# Fitting an antibody to a bacteriocin immunity protein

This site on a bacteriocin immunity protein from Companilactobacillus poses a mixed chemical problem. Aromatic rings lie among amides, charges and backbone groups, so a binder must cover greasy surface without stranding polar atoms away from water. Here the binder is an antibody Fv. All structures and shifts in binding come from computation, not experiment.

Target: MNKLETENNIKKSQELIKALEDLLIKRDDYKTNSGLQDITDVLEQVNKTVAKNKYPERLISKLVSYIYSMGPANKIFFPKDQESLINDLGVIGQKAGNAGLYYASFDTKADFFKGL

Starting Fv: VH: DVQLQESGPSLVKPSQTLSLTCSVTGDPYTIYLLSWIRKFPGNRLEYMGYVFSSELKYYNPSLKSRISITRDTSKNQYYLDLNSVTTEDTATYYCANNQLKYWGQGTLVTVSA VL: DIVLTQSPATLSVTPGNSVSLSCRASQSIEDFLHWYQQKSHESPRLLIKYASTLESGIPSRFRGRGRGTRFRLSINSVETEDFGMYFCQQSEKFPVTFGGGTKLEIK

Predicted complex (target, then binder):
Amino acid sequence: MNKLETENNIKKSQELIKALEDLLIKRDDYKTNSGLQDITDVLEQVNKTVAKNKYPERLISKLVSYIYSMGPANKIFFPKDQESLINDLGVIGQKAGNAGLYYASFDTKADFFKGL
Amino acid sequence: DVQLQESGPSLVKPSQTLSLTCSVTGDPYTIYLLSWIRKFPGNRLEYMGYVFSSELKYYNPSLKSRISITRDTSKNQYYLDLNSVTTEDTATYYCANNQLKYWGQGTLVTVSA
Amino acid sequence: DIVLTQSPATLSVTPGNSVSLSCRASQSIEDFLHWYQQKSHESPRLLIKYASTLESGIPSRFRGRGRGTRFRLSINSVETEDFGMYFCQQSEKFPVTFGGGTKLEIK
Repeated sequence: MNKLETENNIKKSQELIKALEDLLIKRDDYKTNSGLQDITDVLEQVNKTVAKNKYPERLISKLVSYIYSMGPANKIFFPKDQESLINDLGVIGQKAGNAGLYYASFDTKADFFKGL
Repeated sequence: DVQLQESGPSLVKPSQTLSLTCSVTGDPYTIYLLSWIRKFPGNRLEYMGYVFSSELKYYNPSLKSRISITRDTSKNQYYLDLNSVTTEDTATYYCANNQLKYWGQGTLVTVSA
Repeated sequence: DIVLTQSPATLSVTPGNSVSLSCRASQSIEDFLHWYQQKSHESPRLLIKYASTLESGIPSRFRGRGRGTRFRLSINSVETEDFGMYFCQQSEKFPVTFGGGTKLEIK
């Protein structure tokens, strides 16, 4: 993958992350669901670090895997607008090619921060 | 917890299409990416491909012209179609979640005349 | 494709003794190496993720280590329930690939 394509992926990822974070924070259950708060913590950290990450698209793949692991574990249902943003991030993560299939099982957000 | 169960015919003739179903029960909301894996006689495992909730798909290049993975969210079911099978496609077929943590029990498919 | 070579192919051990299984990758996979156990007529069971992280519910006698191209799975004081096949799996580069397995059997 060339540098220009990677730079475009970084910019698109940051836009999607900000849009998703804004929707999650506005949820009625945000203040009472620690899983949602953990997801927005992870989103914020990825937004800050993705541009300097050696493998940005793989980090986005890891992010999508984290969200879809933690969401159901905390009984979070993503409406279509939120799911669409997560899936758009998934398209970017798939561009990592072979590394885009991220196989991690996450128990905590600390597990996600390993290797950031 | 989620449970995965493969189903379909145990015997398929060469040149036909092998069609399998993966049914998800328990907590189906934990499946966003479903993978198919097969184990050949002699214990060799091959990752076949996956389907993502947005219909994104990725197939192992060794199977790309023959494989199709699809889903029906209303039934919590995922499907594997493998076209133009030969005896070399005899294997135990598994479905698994995106983390490859939860696997079905597997179903043996024999390809024989 | 990334080739994972497991050794030995078969390992015979008396319960109570400790063993170590090897997995070598044809190129660096950093720590994107995972270990599975598969007993007869069962599906694979995830033991170790990311080379060294024990999966929830797996006994602490299992330990993984390694990075790059060389990885090991250790089992301290093997119990009778530990006999079966062990596979390594890499997720650094698609397609996901598996090792050929090590059969752990009773001596």

Binder residues are marked HC (heavy chain) or LC (light chain) and numbered sequentially along each chain; unmarked residues are the target's. Each mutant is compared with the parent, the best design so far, and its changes are kept only if it improves.

## HC tyrosine 32 to asparagine, HC glutamine 99 to proline

HC Tyr32 rests against Tyr68 and Pro72. HC Gln99 hydrogen-bonds to Ser69 and lies along Tyr103, Ala104 and Ser105. If we change both, does binding go down?

Result: Yes, predicted binding drops. The mutant has no reliable pose, but asparagine may be too short to cover Tyr68.

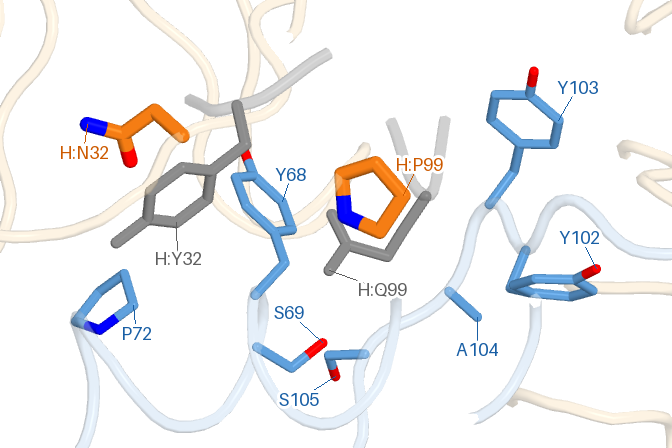
HC tyrosine 32 to asparagine and glutamine 99 to proline (old side chains gray, new orange), with target Tyr68, Ser69 and Tyr103 in blue. Each close-up shows one of several predicted models, with close polar atoms joined by dashes; only those that persist from model to model count as bonds in the text.

## HC serine 54 to threonine, HC leucine 56 to aspartate

HC Ser54 makes no lasting contact, while HC Leu56 sits on Gly90 and Gln94. Do these changes help or hurt?

Result: They hurt predicted binding. The new contacts are uncertain, though aspartate would plausibly resist shedding water to lie against this helix.

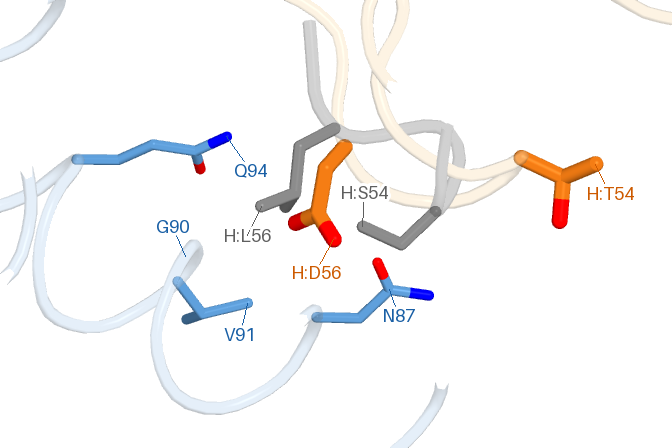
HC serine 54 to threonine and leucine 56 to aspartate, with Gly90 and Gln94.

## HC glutamine 99 to proline, LC glutamate 92 to asparagine

HC Gln99 bonds to Ser69, and LC Glu92 forms a salt bridge with Arg58. Is this mutant's binding stronger or weaker?

Result: Neither; it is predicted to be about equal. HC Pro99 meets Tyr103 and Ala104, LC Asn92 only grazes Arg58, and HC Phe52 leaves Tyr68 and Asn87. The lost hydrogen bond and salt bridge seem dispensable in this combination.

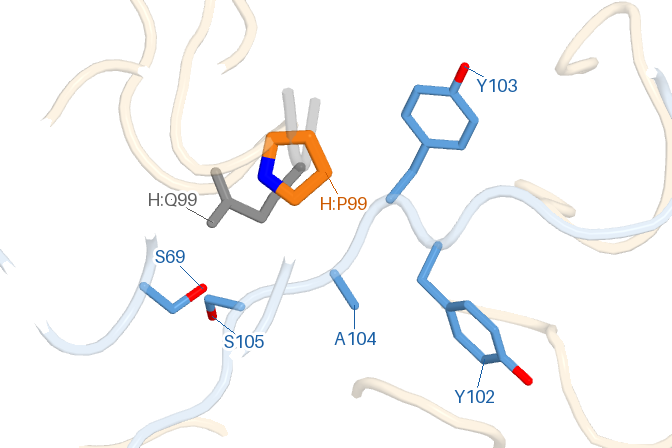
HC glutamine 99 to proline, with Ser69, Tyr103 and Ala104.

## HC threonine 30 to arginine, LC phenylalanine 32 to leucine

HC Thr30 touches Pro72, and LC Phe32 leans on Arg58 and Tyr102. Is the mutant likely to gain or lose affinity?

Result: Likely neither; predicted affinity holds. HC Arg30 still reaches Pro72, LC Leu32 finds no steady partner, and LC Lys49 loses its bond to the Ser105 backbone. The ring at LC 32 appears unnecessary.

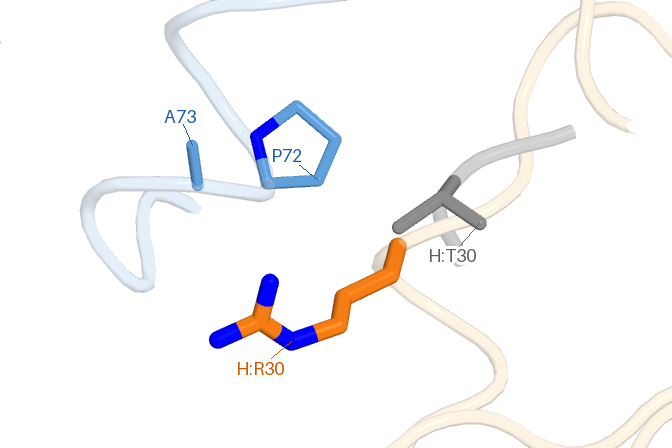
HC threonine 30 to arginine, with Pro72 and Ala73.

## HC leucine 56 to arginine, LC phenylalanine 32 to tyrosine

HC Leu56 covers Gly90 and Gln94, while LC Phe32 meets Arg58 and Tyr102. Would this mutant bind any differently from the parent?

Result: Yes, far more weakly by prediction. No dependable pose emerges. Both replacements are larger and more polar, so either might crowd the interface or bury an unpartnered polar group.

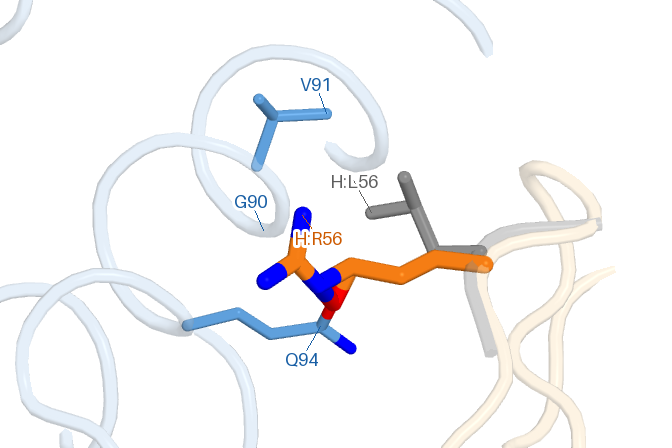
HC leucine 56 to arginine, with Gly90, Val91 and Gln94.

## HC tyrosine 32 to valine, HC serine 53 to phenylalanine

HC Tyr32 contacts Tyr68 and Pro72, and HC Ser53 hydrogen-bonds to Asn87. If we replace them, does binding fall?

Result: Yes, it is computed to fall. The geometry is unresolved, but phenylalanine cannot supply serine's hydroxyl bond, and valine probably covers less of Tyr68.

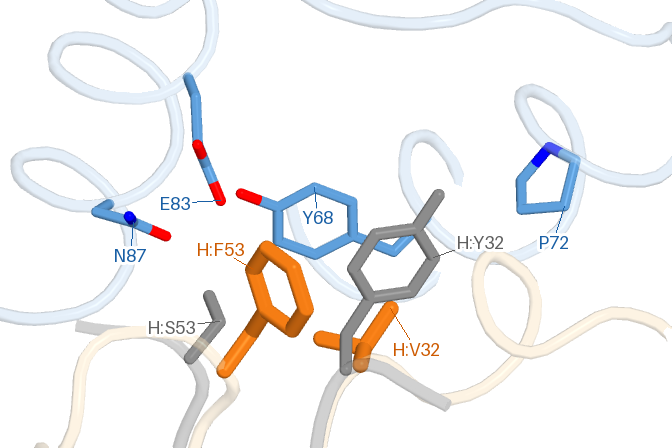
HC tyrosine 32 to valine and serine 53 to phenylalanine, laid onto the parent's pose, with Tyr68 and Asn87.

## HC tyrosine 50 to tryptophan, LC phenylalanine 94 to glutamine

Both old rings touch Leu101. LC Phe94 also lies against Asn98 and bonds to it through the backbone. Does this pair help or hurt?

Result: Neither, according to the prediction. HC Trp50 keeps Leu101, adds Gln94 and hydrogen-bonds to Tyr103, while LC Gln94 merely brushes Leu101 and Tyr103. Gains on one chain may offset losses on the other.

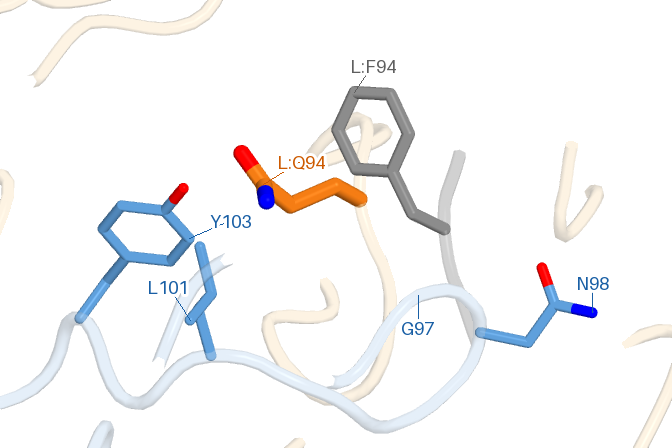
LC phenylalanine 94 to glutamine, with Asn98, Leu101 and Tyr103.

## HC phenylalanine 52 to arginine, LC phenylalanine 94 to tyrosine

HC Phe52 spans Tyr68 and Asn87, and LC Phe94 engages Asn98 and Leu101. Which word fits the mutant's binding: stronger or weaker?

Result: Far weaker, as modelled, with no trustworthy pose. Putting a charge where a ring lay against the helices is the more drastic change, though its effect is not isolated.

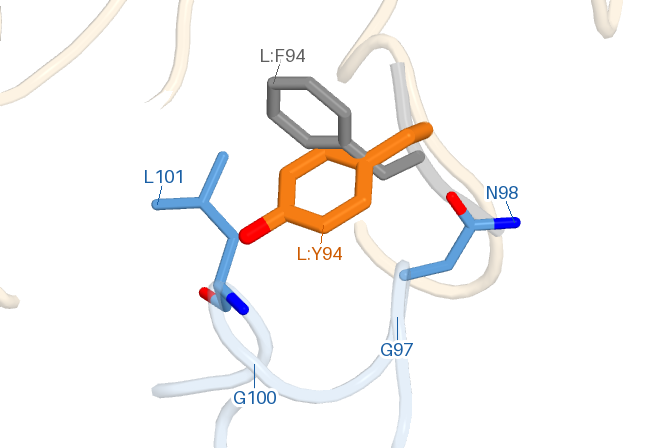
LC phenylalanine 94 to tyrosine, with Asn98 and Leu101.

## HC tyrosine 32 to arginine, LC phenylalanine 94 to valine

HC Tyr32 lies on Tyr68 and Pro72, and LC Phe94 on Asn98 and Leu101. Should we expect affinity to be gained or lost?

Result: Neither; it is expected to hold. HC Arg32 keeps Tyr68 and forms a salt bridge with Glu83. That may compensate for a looser hold on Asn98, which LC Val94 scarcely reaches and LC Lys93 releases.

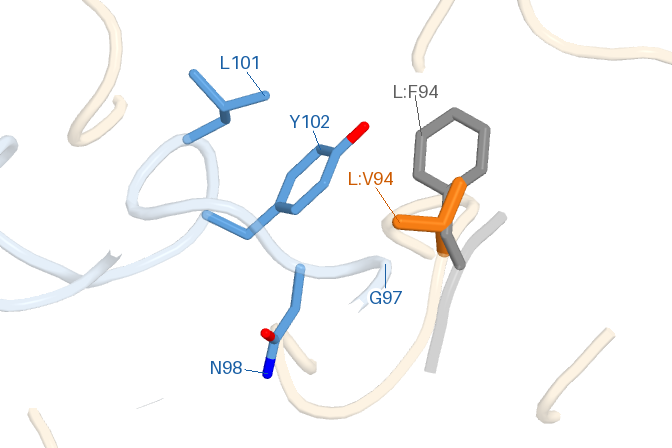
LC phenylalanine 94 to valine, with Gly97 and Asn98.

## HC tyrosine 32 to leucine, HC serine 53 to isoleucine

HC Tyr32 covers Tyr68 and Pro72, while HC Ser53 bonds to Asn87. Would two aliphatic replacements alter binding?

Result: Yes, predicted binding weakens, and the pose is uncertain. Isoleucine offers Asn87 no side-chain hydrogen bond, and leucine may lack the reach of tyrosine or arginine.

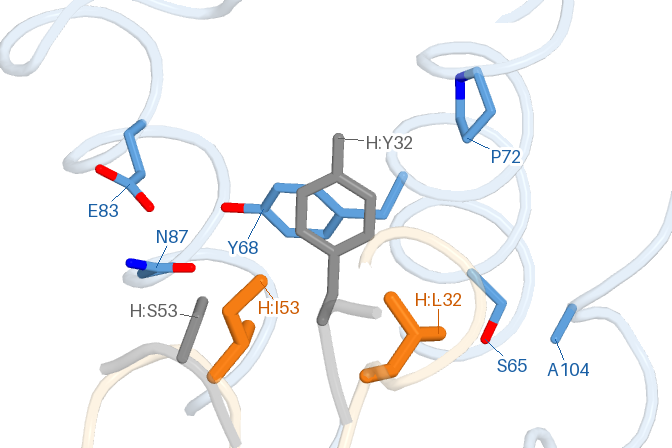
HC tyrosine 32 to leucine and serine 53 to isoleucine, with Tyr68, Pro72 and Asn87.

## HC tyrosine 29 to tryptophan, HC leucine 56 to valine

HC Tyr29 meets Phe77, and HC Leu56 meets Gly90 and Gln94. If we introduce these changes, does binding go down?

Result: Yes, modelled binding drops. No contacts can be assigned with confidence. Tryptophan could be too bulky, or valine too short to reach the helix.

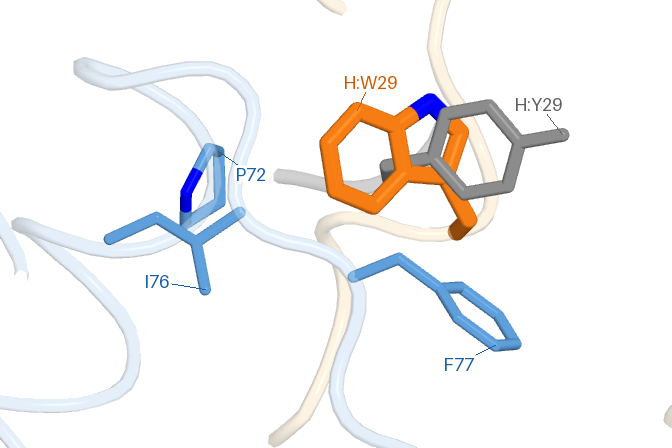
HC tyrosine 29 to tryptophan, with Pro72, Ile76 and Phe77.

## HC glutamine 99 to proline, LC phenylalanine 32 to leucine

HC Gln99 links Ser69 with the Tyr103 loop, and LC Phe32 touches Arg58 and Tyr102. Does changing both help or hurt?

Result: It helps predicted binding, and this mutant becomes the parent. HC Pro99 nestles against Tyr102 through Ser105, its backbone bonding to Tyr102, while LC Leu32 just skims Arg58. HC Tyr29 gains Lys75 and Ile76, though LC Lys49 loses Ser105. Neither change brought improvement with other partners, so a stiffer loop and a smaller side chain may work together.

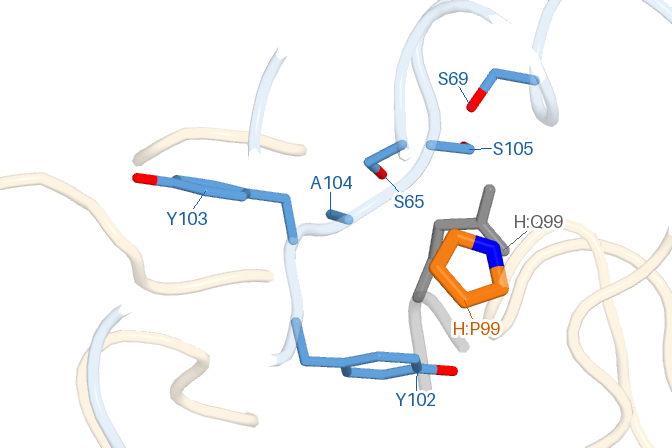
HC glutamine 99 to proline, with Ser69 and Tyr102 through Ser105.

## LC leucine 32 to phenylalanine, LC phenylalanine 94 to leucine

LC Leu32 hardly contacts Arg58, and LC Phe94 holds Asn98 and Leu101. Is binding stronger or weaker after the swap?

Result: Much weaker, by prediction. LC Phe32 regains Arg58, and LC Leu94 keeps Leu101 and a backbone bond to Asn98. HC Phe52 leaves Tyr68, suggesting a shifted fit, but the contacts do not explain so large a loss.

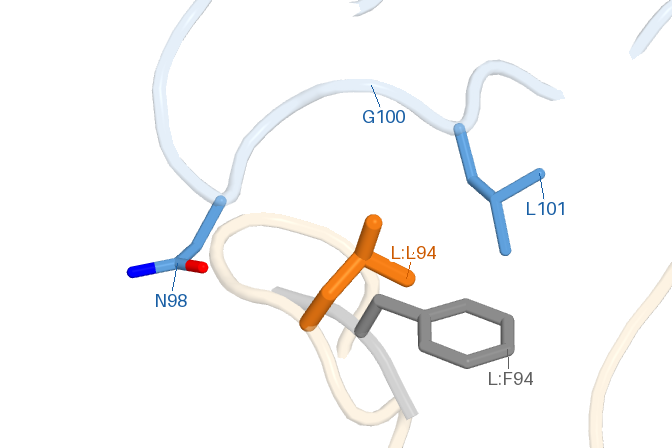
LC phenylalanine 94 to leucine, with Asn98 and Leu101.

## HC serine 54 to proline, LC phenylalanine 94 to glutamine

HC Ser54 has no steady partner, while LC Phe94 contacts Asn98 and Leu101. Is this mutant likely to gain or lose affinity?

Result: It is predicted to gain a great deal, and becomes the parent. LC Gln94 lies against Asn98 and retains a backbone bond to it. HC Tyr29 moves from Ile76 and Phe77 to Gly71 and Pro72, and HC Thr30 gains Tyr68. HC Pro54 makes no lasting contact but may stiffen its loop in a useful shape. Glutamine at LC 94 appeared earlier in a neutral mutant, and neither change can be credited alone.

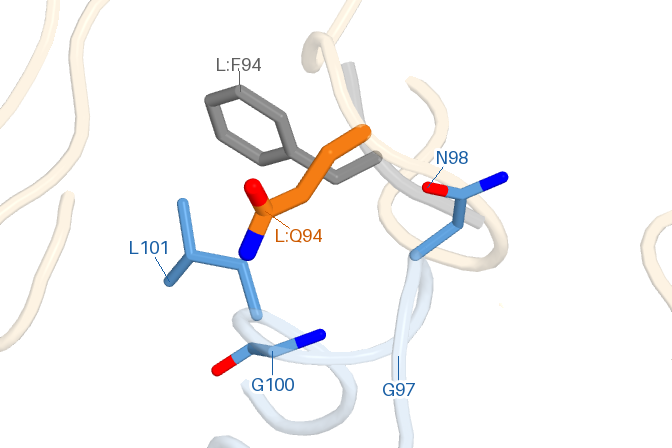
LC phenylalanine 94 to glutamine, with Gly97, Asn98 and Leu101.

## HC tyrosine 29 to serine, HC tyrosine 32 to isoleucine

HC Tyr29 now covers Gly71 and Pro72, and HC Tyr32 covers Val64 and Tyr68. Would the mutant bind differently from this parent?

Result: Yes, far more weakly in the model. HC Ser29 only grazes Gly71 and Ile76, HC Ile32 shifts to Pro72, and HC Thr30 loses Tyr68 and its bond to the Phe78 backbone. The smaller side chains probably leave this helix poorly covered.

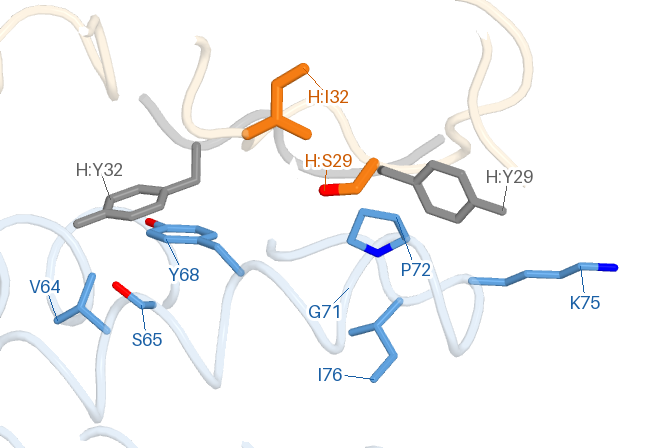
HC tyrosine 29 to serine and tyrosine 32 to isoleucine, with Tyr68, Gly71 and Pro72.

## LC serine 91 to tryptophan, LC lysine 93 to glutamate

LC Ser91 touches Tyr102 and hydrogen-bonds to its backbone, while LC Lys93 rests on Asn98. If we change these, does binding go down?

Result: Yes, predicted binding drops sharply. LC Trp91 contacts Tyr102 and Tyr103 without that bond, and LC Glu93 stays on Asn98. HC Asp27 loses its salt bridge to Lys75 and HC Thr30 loses Tyr68, so the added bulk may displace the whole Fv.

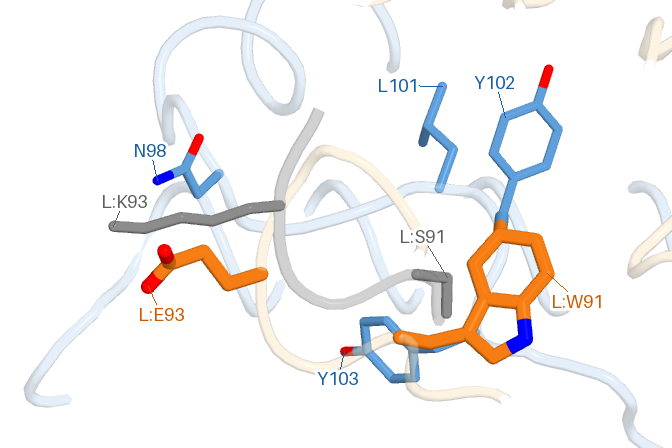
LC serine 91 to tryptophan and lysine 93 to glutamate, with Asn98, Tyr102 and Tyr103.

## HC glutamate 55 to tyrosine, HC leucine 56 to asparagine

HC Glu55 lightly brushes Asn87, Val91 and Gln94, and HC Leu56 sits on Gly90 and Gln94. Do these changes help or hurt?

Result: They hurt predicted binding badly, leaving no reliable pose. Every mutant lacking HC Leu56 fares worse, which suggests that its nonpolar fit matters, although each carries a second change.

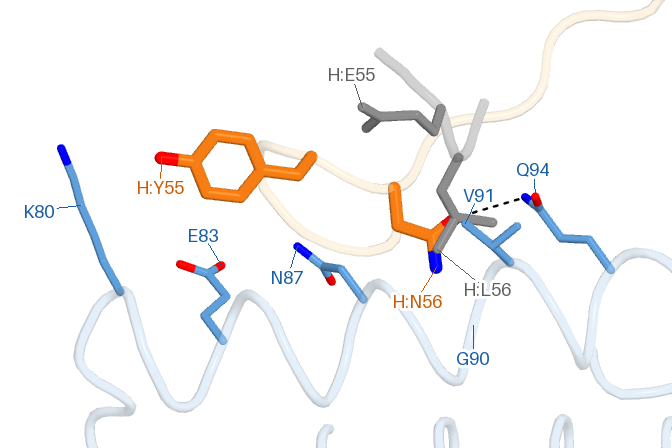
HC glutamate 55 to tyrosine and leucine 56 to asparagine, with Asn87, Gly90 and Gln94.

## What this target wants

The best design carries HC serine 54 to proline, HC glutamine 99 to proline, LC phenylalanine 32 to leucine and LC phenylalanine 94 to glutamine. It is predicted to bind far better than the starting Fv, with a confidently modelled interface.

Final Fv: VH: DVQLQESGPSLVKPSQTLSLTCSVTGDPYTIYLLSWIRKFPGNRLEYMGYVFSPELKYYNPSLKSRISITRDTSKNQYYLDLNSVTTEDTATYYCANNPLKYWGQGTLVTVSA VL: DIVLTQSPATLSVTPGNSVSLSCRASQSIEDLLHWYQQKSHESPRLLIKYASTLESGIPSRFRGRGRGTRFRLSINSVETEDFGMYFCQQSEKQPVTFGGGTKLEIK

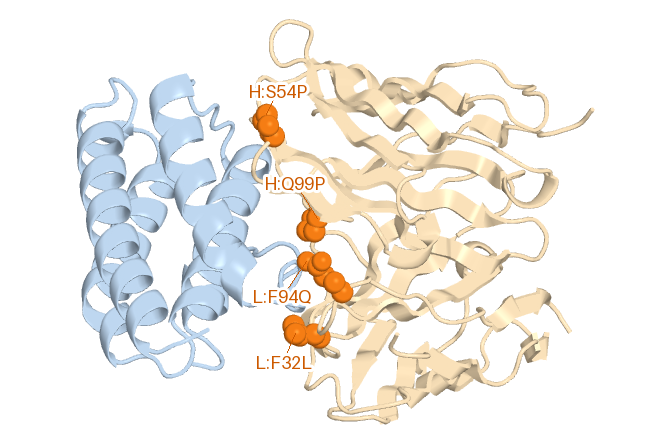
The final complex, with the target pale blue, the binder pale orange and the changed side chains as orange spheres.

Along the helices, the predictions favor broad side chains: HC Tyr29 over Gly71 and Pro72, HC Tyr32 and HC Phe52 against Tyr68, and HC Leu56 on Gly90 and Gln94. Arginine appears tolerable at HC 32, where it reaches Glu83. Small hydroxyl residues supply hydrogen bonds, HC Ser53 to Asn87 and LC Ser91 to the Tyr102 backbone.

Along the loop from Asn98 to Ser105, they favor compact HC Pro99 paired with aliphatic LC Leu32. They also favor polar LC Gln94 on Asn98, together with HC Pro54 outside the contact surface.

With the caution that every change was tested in a pair, the predictions argue against shrinking HC 29 or HC 32, putting a charge at HC 52, replacing HC Leu56, or adding hydrophobic bulk at HC 53 or LC 91.